# Side-chain swaps in a minibinder against a CENP-V/GFA domain-containing protein

The target is a CENP-V/GFA domain-containing protein from Alphaproteobacteria.

Target sequence: MRDGEKTFRMTGGCRCGAIRYDVTTAPLFVMACHCTDCQQQTSSAFSLGMPVDKDGFSLTGQPAVMTKTADSGNESRAYRCGTCAVWTHTTTDGSPDMVIVRPSTLDDTRWVKPVAQIYVRSAMPWARLTLPHSYEEEFDDPAEIVETFRSSGILDTIS

Starting binder sequence: GYNLSRAEALEIHNDVANKTPRKKRNIEKIYRGVPDPREALRLIYIFYRNVMPKESVERLKEVL

Computed backbone of the complex, before any changes:
Amino acid sequence: MRDGEKTFRMTGGCRCGAIRYDVTTAPLFVMACHCTDCQQQTSSAFSLGMPVDKDGFSLTGQPAVMTKTADSGNESRAYRCGTCAVWTHTTTDGSPDMVIVRPSTLDDTRWVKPVAQIYVRSAMPWARLTLPHSYEEEFDDPAEIVETFRSSGILDTIS
Amino acid sequence: GYNLSRAEALEIHNDVANKTPRKKRNIEKIYRGVPDPREALRLIYIFYRNVMPKESVERLKEVL
């Protein structure tokens, strides 16, 4: 792993091009979420999330915002293209310094690999992944996940 | 932004880690695993500011 001077730039967006984004800081990690909300939002077995520092995230276009309030009172905001409905990112009150990018919407997805999965208690049985970190619900502390992702060599494969 | 040397970042990291004993190992994992020391300190602040002593939070804010 190089000194922290590597310049990062990843790009992505919705299917129709109305929403575009840039990520200029290294992502913290990639994880899969098996919660039933993510299953419904993606029409799939799980979503992929890639938390990034909000200071490294920039957006062109104006997505539609779908707000959900958790039982805790924390708001979560899903951002979707108003034209093609692709879900590009999420923000949450629980992590106000972060944007959670949906890495399936990156222009280059070949490097994308989760190192953790959450809400495995609601996973479709056939879709449970074999990953270093698996949680029945939420993770408690991100340090192990960050350590695994940063030591995996994945960041060196992002072009 | 504040221009932070590697020596200054390490001193701040050690001080914060030692003053946050319940999360010391986790803080050290972040610092060791994130090569850019400013980025490492920012993640430590983001993840652990609610469990640090007030003086550690303020020290981090001064350089971030």

Every structure and every change in binding described here is a computed prediction, not a measurement.

## R42K

R42, in the binder's third helix, packs against target D53 and forms salt bridges with D53 and D55. Does R42K improve predicted binding, or is it a liability?

Neither; it's neutral. Lysine loses the packing but keeps the salt bridges, which suggests that charge matters more than shape here. The parent sequence, meaning the best design so far, remains the starting binder.

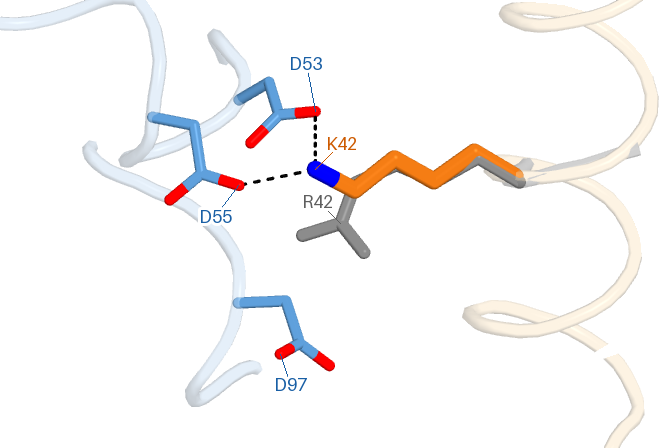
R42K near target D53, D55 and D97, with the old side chain gray, the new one orange and target residues blue. In every panel, a dashed line is a polar contact in that particular model; the text goes by what most predictions agree on, which may be fewer bonds.

## P35D

Binder P35 sits in a loop and makes no steady contact with the target. Assume P35D is introduced. Is binding predicted to drop?

Yes, it is, and the candidate cannot be placed on the target with confidence. No lost contact explains this, though proline's rigidity may help shape the loop between the second and third helices. P35 stays.

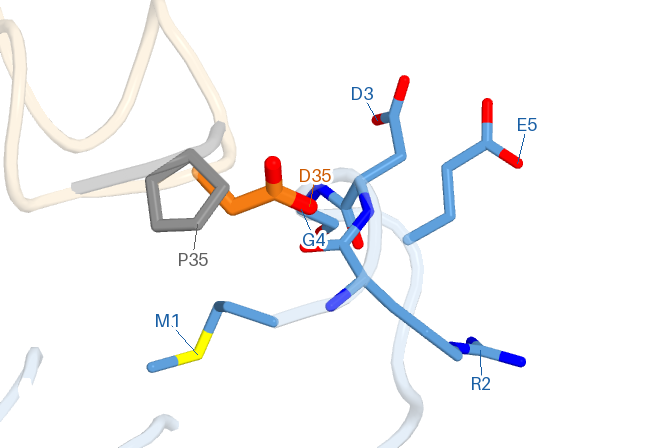
P35D overlaid on the parent's pose, with target residues M1 through E5.

## R49K

R49, in a binder loop, forms a salt bridge with target D97. How is predicted binding affected by R49K?

It isn't, really. Lysine makes the same bridge, so either positive side chain seems able to serve this aspartate. The parent sequence keeps R49.

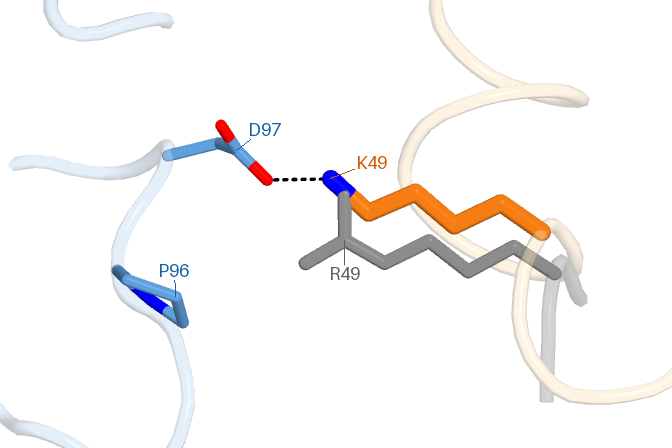
R49K beside target P96 and D97.

## K23R

Binder loop residue K23 forms a salt bridge with target D141. Does K23R weaken or strengthen modelled binding?

It weakens it, and no reliable bound arrangement emerges. Since the positive charge is preserved, the trouble may lie in fitting arginine's broader, flatter tip where lysine's small amino group sits. The swap is dropped.

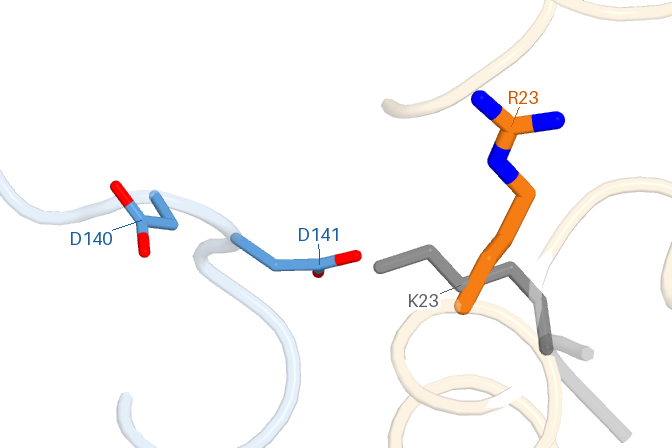
K23R beside target D140 and D141.

## I46F

I46, in the binder's third helix, rests against target D97 and M98. Would I46F be a step backward for this binder?

Yes, predicted binding worsens, and the candidate's position on the target becomes uncertain. Both side chains are hydrophobic, but a rigid aromatic ring may need more room than this spot offers. I46 is retained.

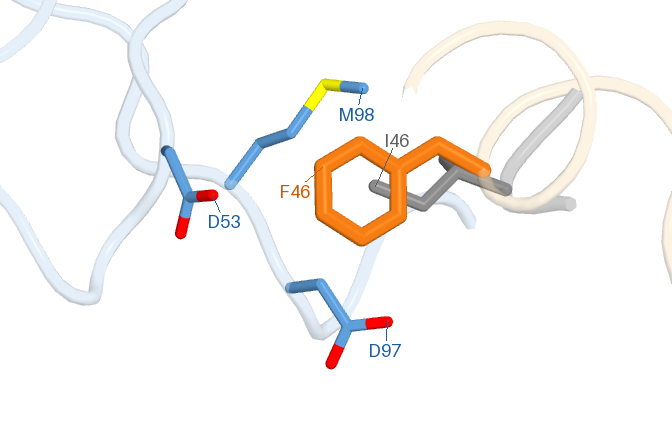
I46F with target D53, D97 and M98.

## K23H

The parent sequence still pairs its K23 with target D141. Is K23H expected to improve binding, or to be a liability?

It's a predicted liability, with no convincing model of the complex. Histidine is shorter and mostly uncharged at neutral pH, so it probably cannot sustain the salt bridge. Together with K23R, this suggests that lysine's charge and shape both count, and K23 stays.

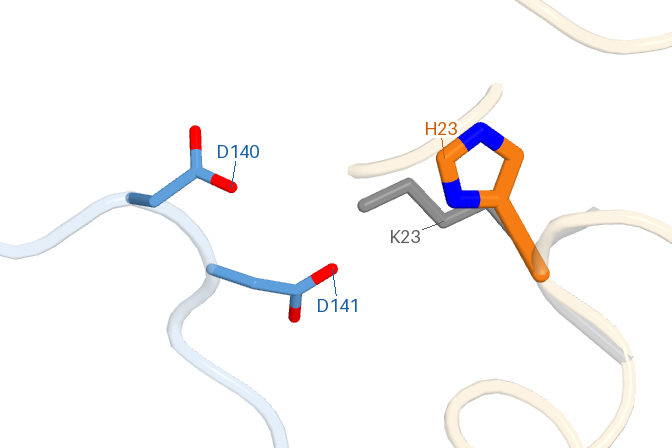
K23H overlaid on the parent's pose, near target D140 and D141.

## N26W

N26, in the binder's second helix, hydrogen-bonds to target D141 and packs against D141 and A143. Suppose N26W is introduced. Is binding predicted to drop?

Yes, it's predicted to drop, and how the candidate would dock is unclear. Tryptophan is likely too bulky to sit this close to the target while preserving the hydrogen bond. The parent sequence is unchanged.

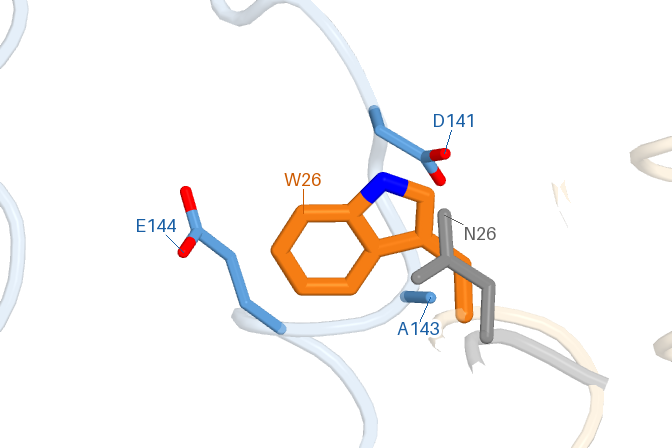
N26W with target D141, A143 and E144.

## N26S

Binder N26 therefore still has its hydrogen bond to target D141 and its packing against D141 and A143. How is predicted binding affected by N26S?

Positively. Serine keeps the hydrogen bond while giving up the packing. Read alongside the tryptophan result, this points to a tight spot where a small polar group reaches the aspartate without crowding it. This candidate becomes the parent sequence.

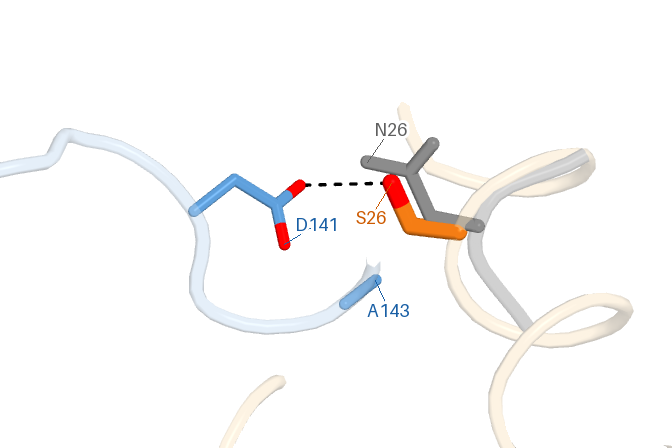
N26S beside target D141 and A143.

## G33A

G33, in the binder's second helix, only grazes target R150. Does G33A weaken or strengthen predicted binding?

It strengthens it by a wide margin. The added methyl group packs against target E147. Alanine also favors a helix far more than flexible glycine does, so the gain may reflect both a better-filled interface and a steadier backbone. G33A joins N26S in the parent sequence.

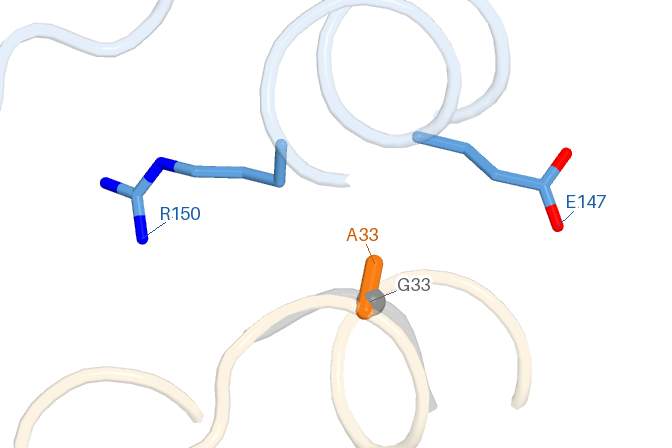
G33A with target E147 and R150.

## K29I

In the current parent sequence, K29 of the second helix lies against target A143, E144 and E147 and forms a salt bridge with E147. Would K29I be a step backward?

No, it's a step forward in predicted binding. Isoleucine packs against A143 and E147, although the salt bridge and the E144 contact disappear. A compact nonpolar side chain may suit this face of the target helix better than a flexible charged one. K29I is carried forward.

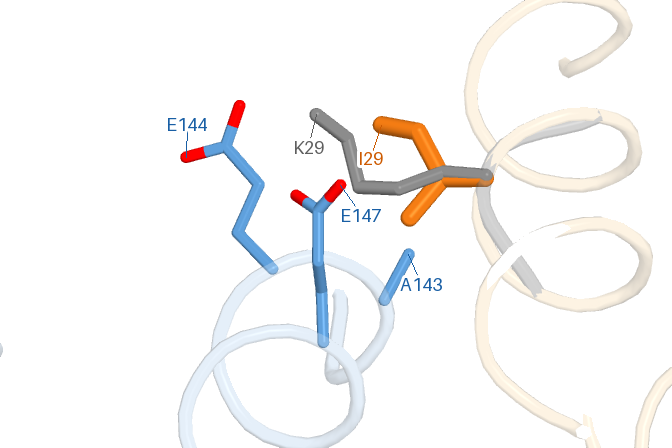
K29I with target A143, E144 and E147.

## I30H

Next along the binder's second helix, I30 contacts target A143 and V146. Does I30H improve modelled binding, or is it a liability?

It's a severe liability. Histidine still touches A143 and V146, and binder F47 even gains contact with target M98, so the contacts alone don't explain the fall. A plausible cause is the cost of burying a polar ring against side chains that offer no hydrogen-bonding partner. I30 stays.

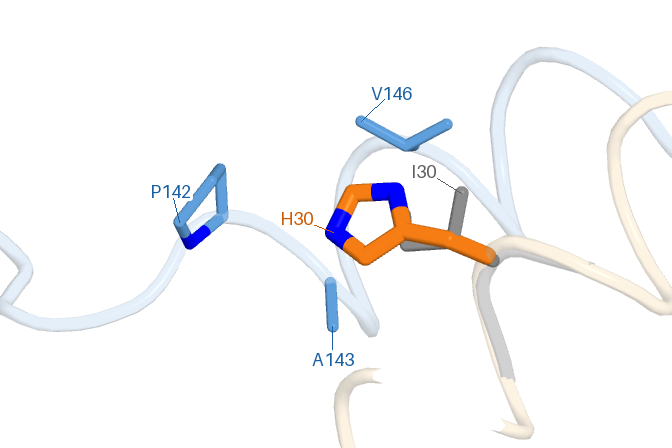
I30H with target P142, A143 and V146.

## R6H

R6, in the binder's first helix, forms a salt bridge with target D3. Assume R6H is introduced. Is binding predicted to drop?

No, it's predicted to stay level. Histidine makes no lasting contact with the target, which implies that the bridge near the target's N-terminus contributes little. The parent sequence keeps R6.

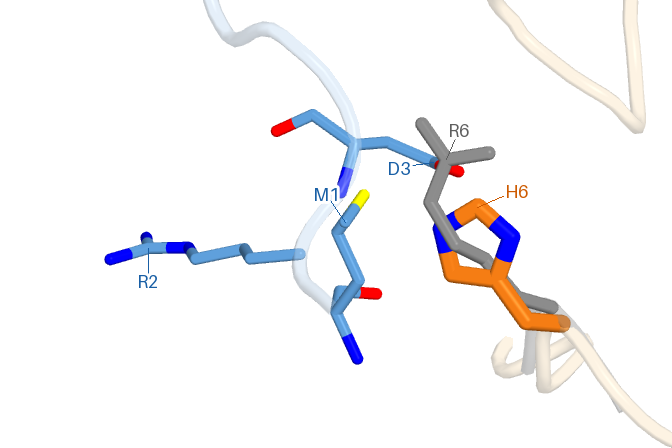
R6H with target M1, R2 and D3.

## R49K in the current parent sequence

With N26S, G33A and K29I in place, binder R49 still forms its salt bridge with target D97. How is predicted binding affected by R49K now?

Once more, hardly at all. Lysine again pairs with D97, so the swaps in the second helix appear to leave this position's tolerance intact. The swap is not adopted.

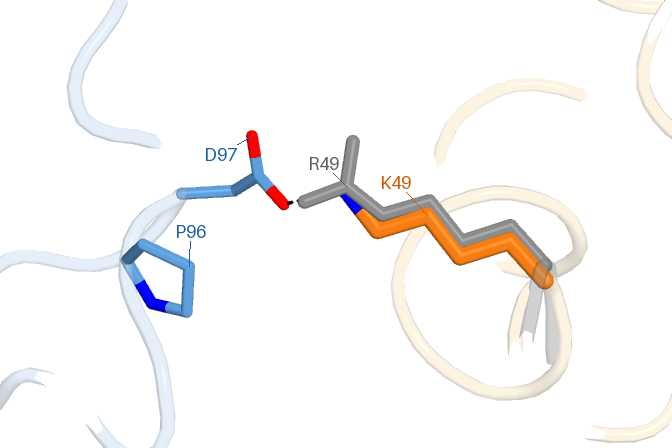
R49K with target P96 and D97.

## V34I

V34, in the loop after the binder's second helix, leans against target R150. Does V34I weaken or strengthen computed binding?

Neither; it's steady. Isoleucine meets the same arginine, and its extra carbon finds no new partner. Valine probably supplies the useful packing already, and it remains in the parent sequence.

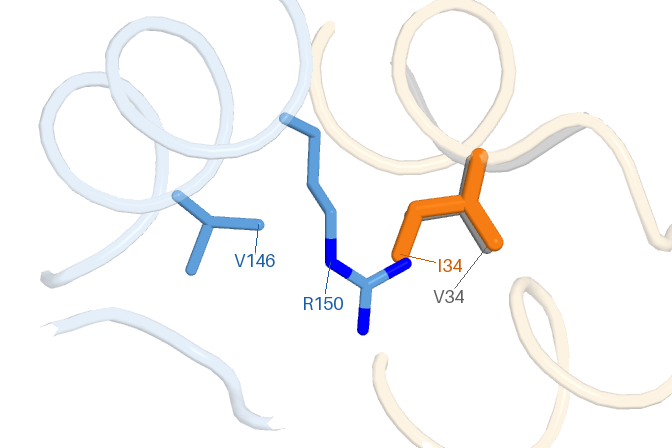
V34I near target V146 and R150.

## L43I

L43, in the binder's third helix, makes a hydrophobic contact with target L28. Would L43I be a step backward?

No, it's predicted to be a step forward. Isoleucine holds on to L28, while binder R42 and I46 pick up packing against target D53 and binder F47 reaches target F29. Branching closer to the backbone may let the helix settle more snugly, bringing these neighbors into contact. L43I enters the parent sequence.

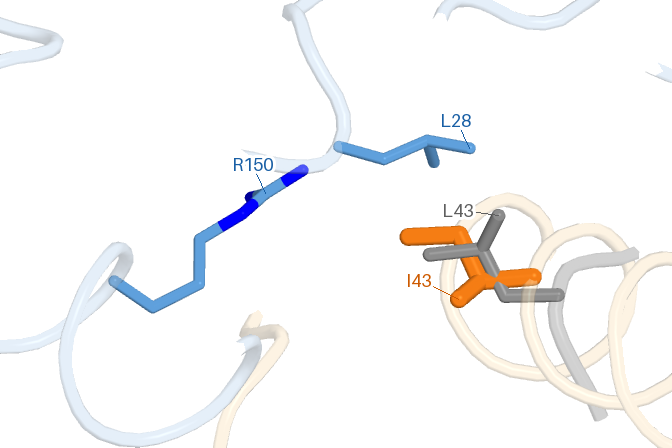
L43I with target L28 and R150.

## F47Y

F47, also in the binder's third helix, now nestles among target L28, F29, M98 and P142. Does F47Y improve predicted binding, or is it a liability?

It's a major liability. Tyrosine keeps L28 and P142 but loses F29 and M98. Binder I30 also parts from target V146, and binder R42 and I46 stop packing against target D53. A salt bridge gained between binder R32 and target E147 does not compensate. The added hydroxyl probably fits poorly in this nonpolar patch and shifts the wider interface. F47 stays.

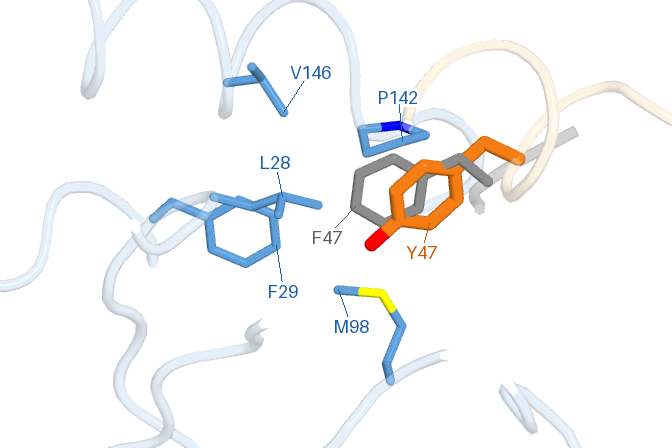
F47Y among target L28, F29, M98, P142 and V146.

## R49V

Binder R49 now packs against target D97 as well as forming a salt bridge with it. Suppose R49V is introduced. Is binding predicted to drop?

No, it's predicted to hold about level. Valine only brushes D97, and binder I46 loses its own contact with that residue. Since arginine, lysine and uncharged valine fare alike, this salt bridge appears dispensable. The parent sequence keeps R49.

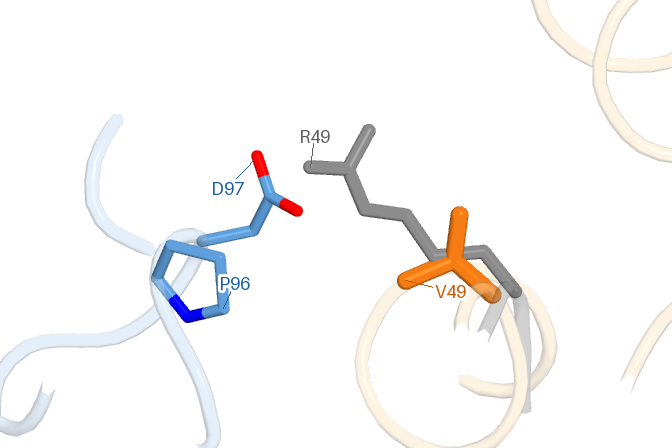
R49V beside target P96 and D97.

## N26S, K29I, A33 and I43 together

The best design overall carries N26S, K29I, G33A and L43I. It is predicted to bind far better than the starting binder, and its interface is modelled with confidence.

Final binder sequence: GYNLSRAEALEIHNDVANKTPRKKRSIEIIYRAVPDPREALRIIYIFYRNVMPKESVERLKEVL

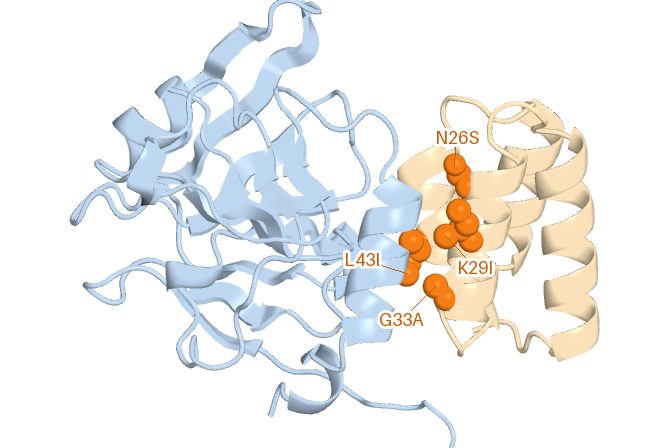
The whole final complex, with the target pale blue, the binder pale orange and the side chains that differ from the start as orange spheres.

## What this target wants from a binder

Along the binder's second helix, the predictions favor small or aliphatic side chains: serine at 26 to hydrogen-bond with target D141, isoleucines at 29 and 30 to cover target A143, V146 and E147, and alanine at 33 against E147. On the third helix they favor isoleucine at 43 against target L28, isoleucine at 46 against target D53 and D97, and phenylalanine at 47 in the target's nonpolar patch of L28, F29, M98 and P142.

Polar contacts surround this core. Binder position 23 does best with lysine facing target D141, while position 42 accepts arginine or lysine opposite target D53 and D55. Binder E39 pairs with target R150 and binder Y48 hydrogen-bonds to D141, though no candidate tests their importance. Binder positions 6, 34 and 49 tolerate the swaps tried.

The predictions argue most strongly against polar groups in the hydrophobic contacts at binder positions 30 and 47. They also disfavor bulky rings at 26 and 46, glycine at 33, arginine or histidine at 23, and aspartate in place of P35. Although the target site is rich in acidic residues, a close fit appears to matter more than keeping every salt bridge.